An arginine set among the acidic side chains of a helix marks this site on a bacterial DUF86 domain-containing protein. Beside it lies a nonpolar patch of valine, methionine and leucine.

Target sequence: MSKALRVPDYLAHILNAMERIDRYTADMDEAGFLDNELVQDAVIRNIEVIGEASNNILRADAAFAAQHDDLPWQVMYTMRNRLSHGYDKVDLEIVWRTIQDDLPRLHSRFIEMGTTLPGSVPEETGPGQS

Starting antibody Fv: VH: QVQLVQSGAEVKKPGASVKVSCKASGYTFTEYVIHWVRQAPGQGLEWMGYISPRRGRTKYNEKFKGKATMTSDTSASTAYMELSSLRSDDTAVYYCAREKGALRRDLDYWGQGTTVTVSS VL: DIVMTQSPSTLSASVGDRVTITCKASQSIDQFLAWYQQKPGKAPKLLISDATTLRSGVPSRFSGSGSGTEFTLTISSLQPDDFATYFCQQYDTIPITFGQGTKLEIK

Modelled complex:
């Protein structure tokens, strides 16, 4: 039986997307990124995943988002929107800076959050869900 | 407690160079970007650029490309800014400031400022 | 570059007054605006992030409002400690830009 997506599912989507971006760009410099449309597209797609998951958290559990207001939920969502407008409105150097400087710091913060979240085990289902 | 402590005031002649330091404490140095902001006497604030210590990445305001060079030493938790070919209009207070967090470029902690005076 | 225009450039007021400082952006910056207070000889101090979010430890008499291109900083009842210069800053777009400042003086 499938479950509706919840905050832990959206957090996992964020983390997985950040880790994919890191893998796709691991041995690449800025010049290589600017020259590689396939990697650019893959990176932008995963930034969209991050933004959508962040928006889903805001909608699904505003209290959780407010409890973690040191995280830039809305900024992550609006960044996705700006990046999806077409590449002449997107500064790929800003994208590169984001994936090199901002996403690793966010990734660390989300990992730290995951290690401190209370476990959640529904009474009607099996143990060890989180 | 987060603190940024800058090097002391400098008086230089035109054509010289100066290197300002910004020592960070109270947080993990590689997790936050450091910005440099200048304030000429009686003037407002002007953004010069930033350095991300994690990988040594920099971004310069176009106005300061070729004038400023930003570096860091992660083992010393210290950011540096070097100004070359100083002119009298480089006279200003230079601040380092920490970016509040990832994707947030508001500046939550500032150094005390370093006055650089360029006079003939 | 996004130009940030503050008004007024100088504001004279008395303790207890309600004061409002305006910051206008040359294009939409959504909510990505910060307010800073700077006293003579001191570094700027962050007061407000994201147009409206008060920093921990900043007195509740300070408030921010606005989005898009027009923003305000309001001090509901001016105290002696509030006489300073105030700057807005946009952080939507690189290069980061500041308003020219508003000097708040004792009347």
């Amino acid at each position: 039986m499938s479950k509706a997506l919840r905050v832990p599912d959206y957090l996992a989507h964020i983390l997985n997307a950040m880790e994919r971006i890191d893998r796709y760009t691991a041995d690449m410099d800025e010049a290589g990124f600017l020259d590689n449309e396939l990697v650019q597209d893959a990176v932008i797609r995963n930034i969209e995943v991050i933004g959508e998951a962040s928006n889903n958290i805001l909608r699904a559990d505003a209290a959780f988002a407010a409890q973690h207001d040191d995280l830039p939920w809305q900024v992550m969502y609006t960044m996705r929107n700006r990046l999806s407008h077409g590449y002449d409105k997107v500064d790929l150097e800003i994208v590169w800076r984001t994936i090199q400087d901002d996403l690793p710091r966010l990734h660390s913060r989300f990992i730290e959050m995951g290690t401190t979240l209370p476990g959640s085990v529904p009474e009607e289902t099996g143990p060890g869900q989180s | 407690q987060v603190q940024l402590v800058q090097s002391g005031a400098e008086v230089k002649k035109p054509g010289a160079s100066v290197k300002v330091s910004c020592k960070a404490s109270g947080y993990t140095f590689t997790e936050y970007v450091i910005h440099w902001v200048r304030q000429a006497p009686g003037q407002g604030l002007e953004w010069m650029g930033y350095i991300s210590p994690r990988r040594g990445r920099t971004k310069y305001n176009e106005k300061f490309k070729g004038k400023a060079t930003m570096t860091s030493d992660t083992s010393a938790s210290t950011a540096y800014m070097e100004l070359s070919s100083l002119r009298s209009d480089d006279t200003a207070v230079y601040y380092c400031a920490r970016e509040k967090g990832a994707l947030r470029r508001d500046l939550d902690y500032w150094g005390q400022g370093t006055t650089v005076t360029v006079s003939s | 570059d996004i130009v940030m225009t503050q008004s007024p450039s100088t504001l004279s007021a008395s303790v207890g007054d309600r004061v409002t400082i305006t910051c206008k952006a040359s294009q939409s910056i959504d909510q990505f605006l910060a307010w800073y207070q700077q006293k003579p000889g001191k570094a700027p101090k962050l007061l407000i992030s994201d147009a409206t979010t008060l920093r921990s430890g900043v007195p509740s008499r300070f408030s921010g409002s606005g989005s898009g291109t027009e923003f305000t900083l309001t001090i509901s009842s001016l105290q002696p400690d509030d006489f300073a210069t105030y700057f807005c800053q946009q952080y939507d777009t690189i290069p980061i830009t500041f308003g020219q400042g508003t000097k708040l003086e004792i009347k």

All structures and binding outcomes here come from computation, not measurement. Binder residues carry H: or L: for the heavy or light chain, target residues have no prefix, and numbering is sequential along each chain. Each step mutates the parent, the best design so far, and is compared with it.

## Step 1: A shorter acid

Variant H:E99→D is predicted to be affinity-lowering. In the parent, this CDR-H3 glutamate forms salt bridges with R97 and R105. Aspartate keeps the charge but may fall short of these partners, although its placement is uncertain.

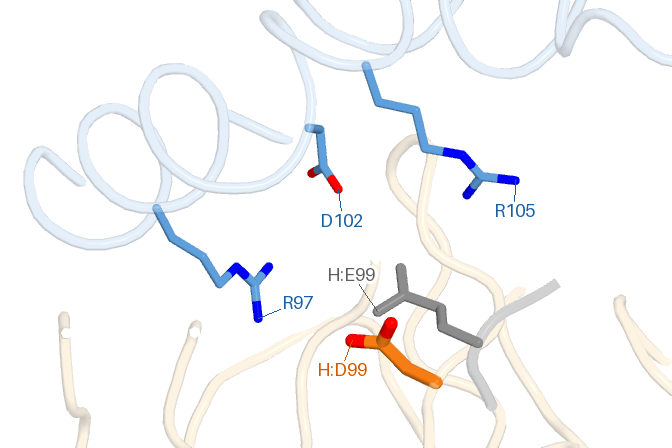
H:E99→D beside R97, D102 and R105, with the old side chain gray, the new one orange and target residues blue. Throughout, dashed lines are the polar contacts of just the one model drawn; the text goes by what most predictions agree on, which may be fewer bonds.

## Step 2: Three heavy-chain loops

If the binder receives H:Y32→K, H:S52→G and H:L103→Q, it is expected to bind less strongly. H:Y32 grazes R105, H:S52 hydrogen-bonds to D101, and H:L103 rests against V75, M76, M79, D102 and L106. Losing a hydroxyl or making the leucine polar could each be costly, but the effects cannot be separated.

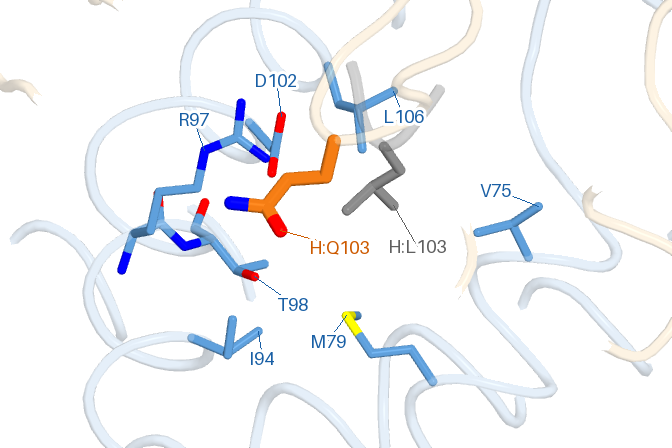
H:L103→Q overlaid on the parent's pose, near V75, M79 and L106.

## Step 3: A ring for a hydroxyl

H:S52→H is expected to lower affinity for the target. The small CDR-H2 serine hydrogen-bonds to D101, and an imidazole probably cannot do so in the same space. No reliable structure emerges to confirm this.

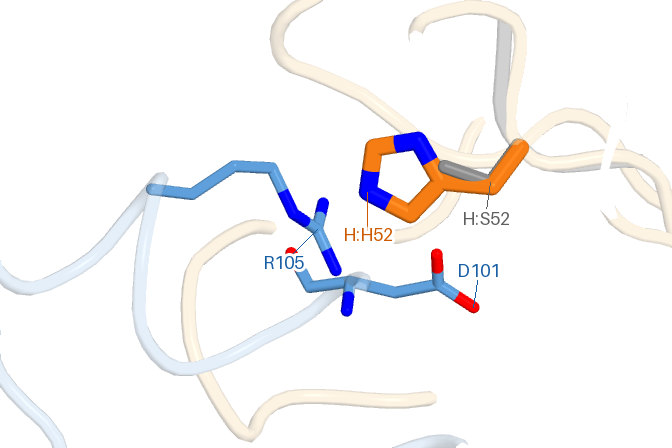
H:S52→H overlaid on the parent's pose, near D101 and R105.

## Step 4: Nonpolar side chains in both chains

The predicted consequence of H:A102→L, L:Q31→M and L:I94→L is strengthened binding, and all three are carried forward. H:A102 lies against D102, R105 and L106. In a shifted pose, the leucine leaves R105, reaches P72, V75 and M79, and adds a backbone hydrogen bond to D102. L:L94 gains contact with E93, while neither L:Q31 nor L:M31 steadily touches the target.

Elsewhere, H:Y50 gains a hydrogen bond to E93 and H:R55 loses its salt bridge to D22. Fuller coverage of the nonpolar patch plausibly helps, but no single mutation can take the credit.

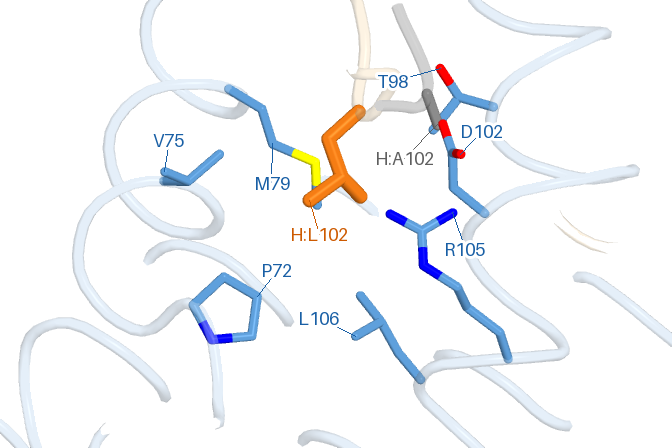
H:A102→L near P72, V75, M79 and L106, with the old binder overlaid on the new pose.

## Step 5: Valine in CDR-H3

Bearing H:L102→V, the binder is predicted to bind far less strongly. The leucine spans P72, V75, M79 and L106. Valine is also nonpolar, but it is shorter and branches nearer the backbone, which suggests that reach and shape matter here.

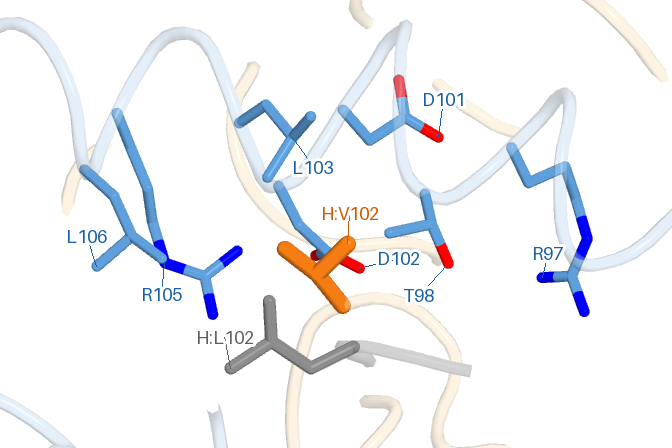
H:L102→V overlaid on the parent's pose, near T98, D102 and L106.

## Step 6: Arginine in CDR-H3

Variant H:L103→R is modelled as affinity-lowering. In the current parent, the leucine nestles among M79, R82, L83, I94, V95 and T98. Arginine has no dependable placement, but a positive charge likely suits neither these mostly nonpolar neighbors nor R82.

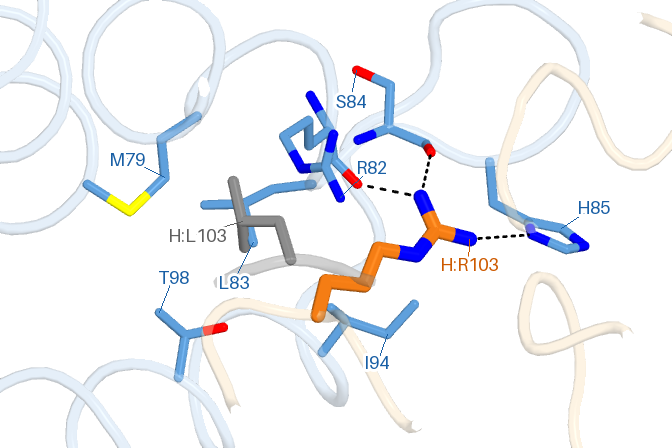
H:L103→R among M79, R82, L83 and I94.

## Step 7: Around R97 and D102

With H:H35→N, H:Y50→K and H:G101→D, the binder is expected to bind much more weakly. H:Y50 lies against R97 and hydrogen-bonds to E93, while H:H35 and H:G101 only brush R97 and D102, respectively. Lysine near R97 and aspartate near D102 could both bring repulsion, though neither is tested alone.

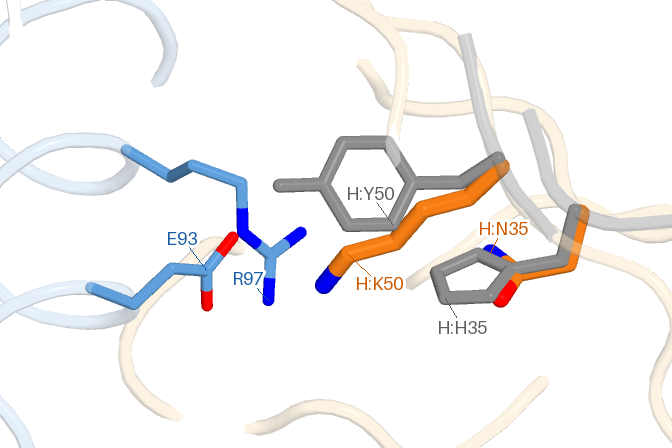
H:Y50→K and H:H35→N overlaid on the parent's pose, near E93 and R97.

## Step 8: An acid in CDR-H1

H:Y32→D is expected to lower affinity sharply. The tyrosine now leans on R105 and hydrogen-bonds to it. Aspartate offers a complementary charge, but probably lacks the length and broad surface to replace the ring.

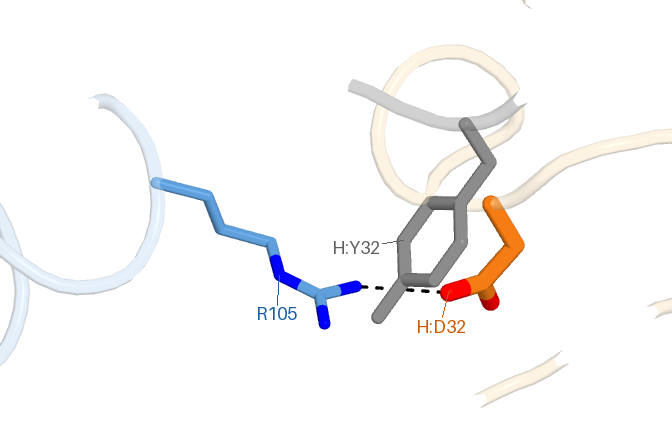
H:Y32→D beside the target's R105.

## Step 9: An amide for an acid

The computed consequence of H:E99→Q is greatly weakened binding. Glutamine is about the size of glutamate but cannot keep its salt bridge to R97. Together with step 1, this suggests that the position needs both charge and length.

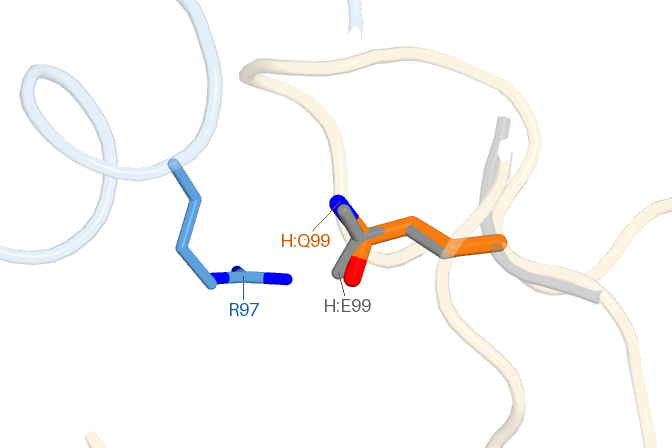
H:E99→Q overlaid on the parent's pose, beside R97.

## Step 10: Two rings and a leucine

Carrying H:Y50→H, H:L103→N and L:F32→L, the binder is predicted to bind far less tightly. In the parent, H:Y50 meets E93 and R97, H:L103 sits between M79, I94 and their neighbors, and L:F32 rests on R82. Each replacement offers less nonpolar surface, so the loss may be shared.

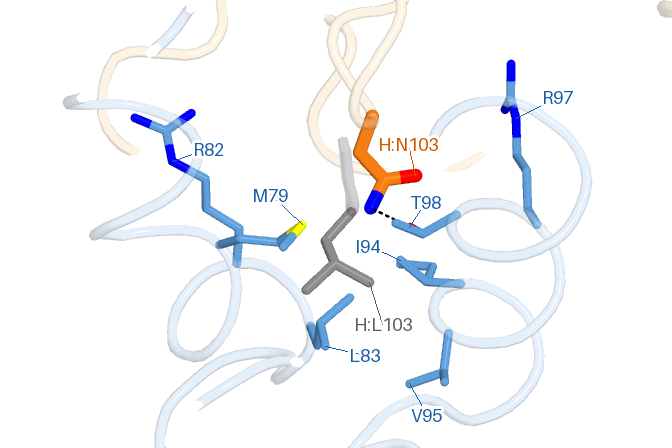
H:L103→N among M79, R82, L83 and I94.

## Step 11: Asparagine for arginine

Variant H:R105→N is predicted to be affinity-lowering. This binder arginine forms salt bridges with D91 and E93 and touches I94, while sitting near the like charge of R97. A short, neutral side chain presumably gives up more attraction than it relieves repulsion.

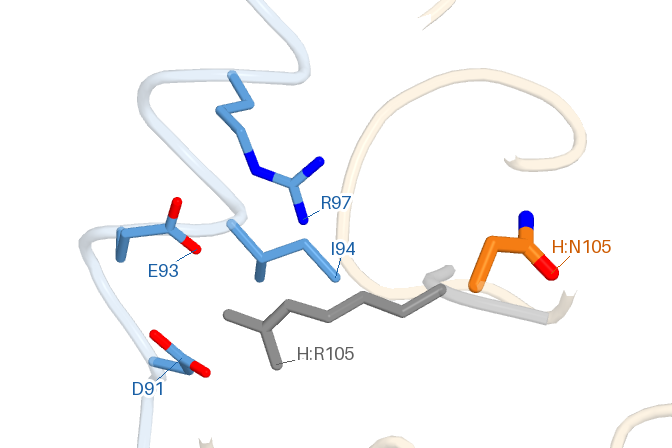
H:R105→N overlaid on the parent's pose, near D91, E93, I94 and R97.

## Step 12: Glutamine in CDR-H1

If H:V33→Q is introduced, the binder is expected to bind less strongly. The valine only skims R97 and D101, so its contacts explain little. A longer side chain may crowd the neighboring polar pairs.

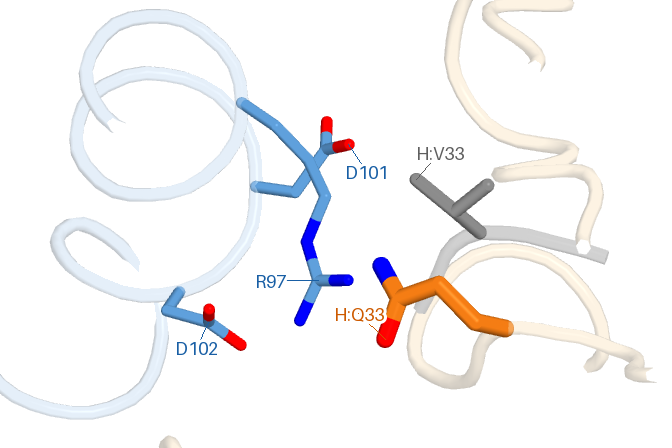
H:V33→Q beside R97, D101 and D102.

## Step 13: Histidine for glycine

H:G101→H is expected to reduce affinity greatly. The glycine makes only glancing contact with D102, yet the variant with aspartate here in step 7 also fares badly. The loop may need glycine's small size or its backbone freedom.

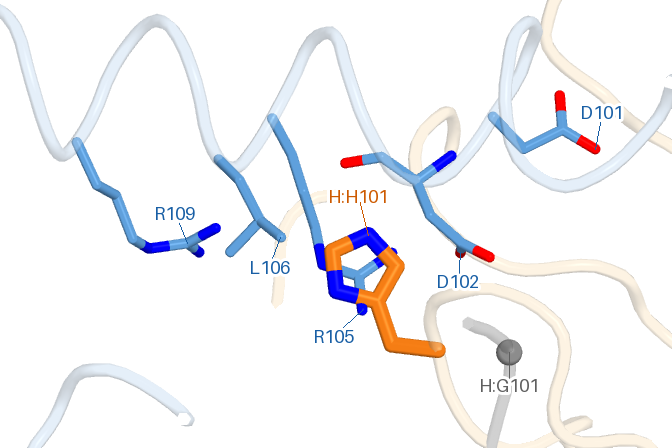
H:G101→H overlaid on the parent's pose, near D101, D102 and R105.

## Step 14: Proline in CDR-H3

The modelled consequence of H:R104→P is weakened binding. The arginine's faint contacts with V75, T78, R82 and I94 hardly account for this. Proline restricts the backbone and may distort the loop that presents the two adjacent leucines.

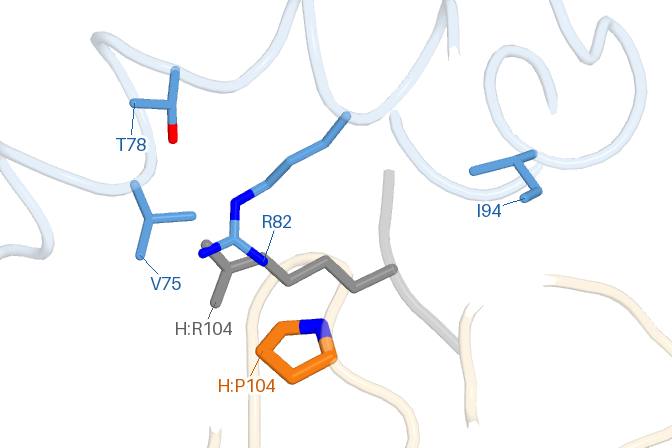
H:R104→P near V75, T78, R82 and I94.

## Step 15: Around P104 and R105

Bearing H:E31→Q, H:Y32→W and H:R54→T, the binder is predicted to bind less strongly. H:E31 and H:Y32 both touch and hydrogen-bond to R105, the former bonding through its backbone, and H:R54 covers P104. The lost negative charge, the bulkier ring or the shorter threonine could each contribute.

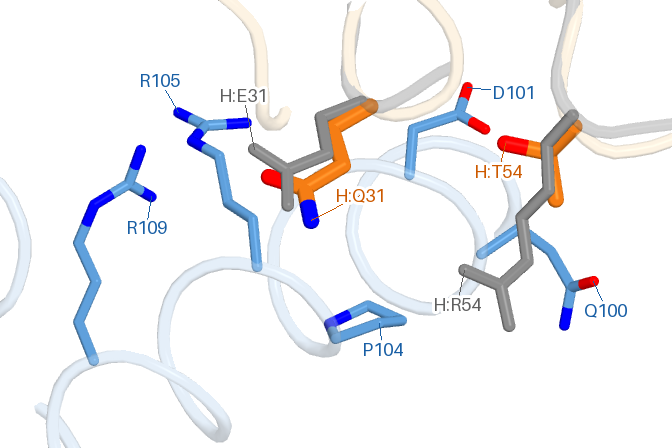
H:E31→Q and H:R54→T overlaid on the parent's pose, near P104 and R105.

## Step 16: Methionine in CDR-L3

Variant L:Y91→M is modelled as affinity-enhancing and becomes the parent. The tyrosine grazes R82, and the methionine has no steady target contact, so the benefit is probably indirect. The pose shifts: H:K59 forms a salt bridge with E93 and H:V33 settles against D101, while H:Y50 leaves E93 and H:L102 leaves V75.

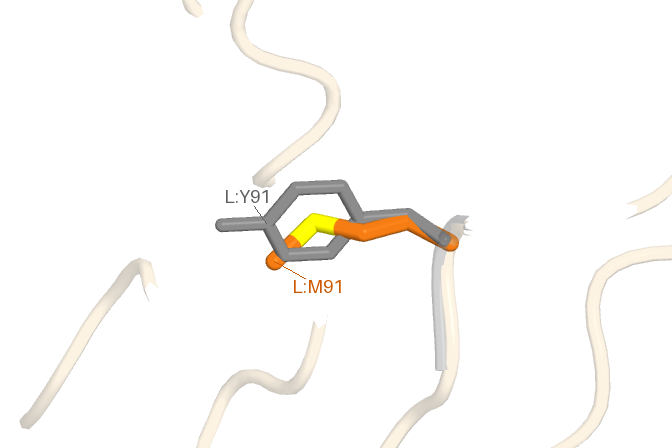
L:Y91→M, with the old binder overlaid on the new pose.

## Step 17: Threonine in CDR-L3

If the binder receives L:P95→T, it is expected to bind more strongly, and the mutation is kept. Neither residue steadily touches the target, but neighboring L:L94 gains contact with E93 and I94, perhaps because the loop is freer without proline. H:R57 also meets Q100, while H:R105 loses a salt bridge to D102.

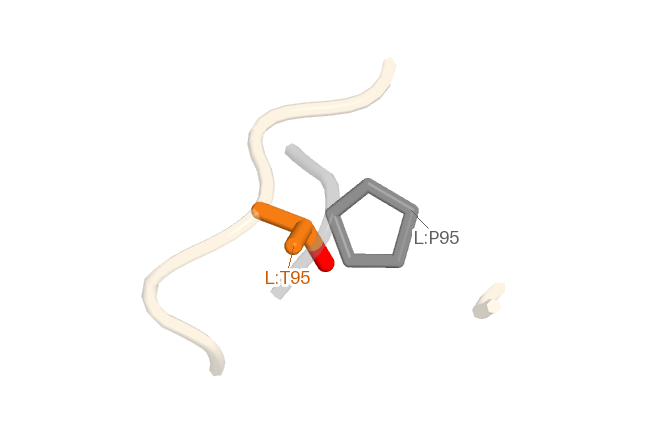
L:P95→T in close-up.

## The resulting design

The best design is that of step 17, which carries H:A102→L, L:Q31→M, L:Y91→M, L:I94→L and L:P95→T. It is predicted to bind far better than the start, with moderate confidence in the modelled interface.

Final sequence: VH: QVQLVQSGAEVKKPGASVKVSCKASGYTFTEYVIHWVRQAPGQGLEWMGYISPRRGRTKYNEKFKGKATMTSDTSASTAYMELSSLRSDDTAVYYCAREKGLLRRDLDYWGQGTTVTVSS VL: DIVMTQSPSTLSASVGDRVTITCKASQSIDMFLAWYQQKPGKAPKLLISDATTLRSGVPSRFSGSGSGTEFTLTISSLQPDDFATYFCQQMDTLTITFGQGTKLEIK

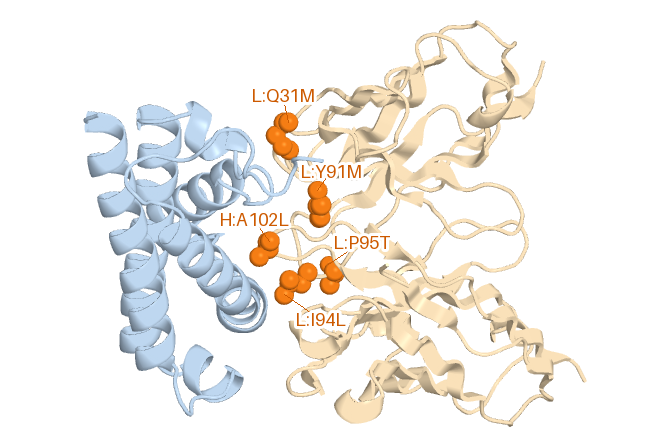
The whole final complex, with the target pale blue, the binder pale orange and side chains that differ from the start as orange spheres.

The predictions favor leucines at H:102 and H:103, which together cover P72, V75, M76 and L106 and hydrogen-bond through their backbones to D102. Around them, the preferred charges complement the target: H:E99 pairs with R97, H:R57 with D101, H:K59 with E93 and L:D92 with R82. The small hydroxyl of H:S52 suits D101, and the rings of H:Y32, H:Y50 and L:F32 lie against R105, R97 and R82, respectively. In CDR-L3, L:M91 and L:T95 are favored without steady target contact, apparently through how other residues sit.

The predictions disfavor shortening or neutralizing H:E99, trimming H:L102 to valine, making H:L103 charged, and replacing H:Y32 with an acid or H:R105 with asparagine. They also argue against added bulk at H:V33, H:S52 or H:G101, and against proline at H:104. None of the rejected variants yields a trustworthy pose, so the reasons for these limits are inferred from the parents' contacts.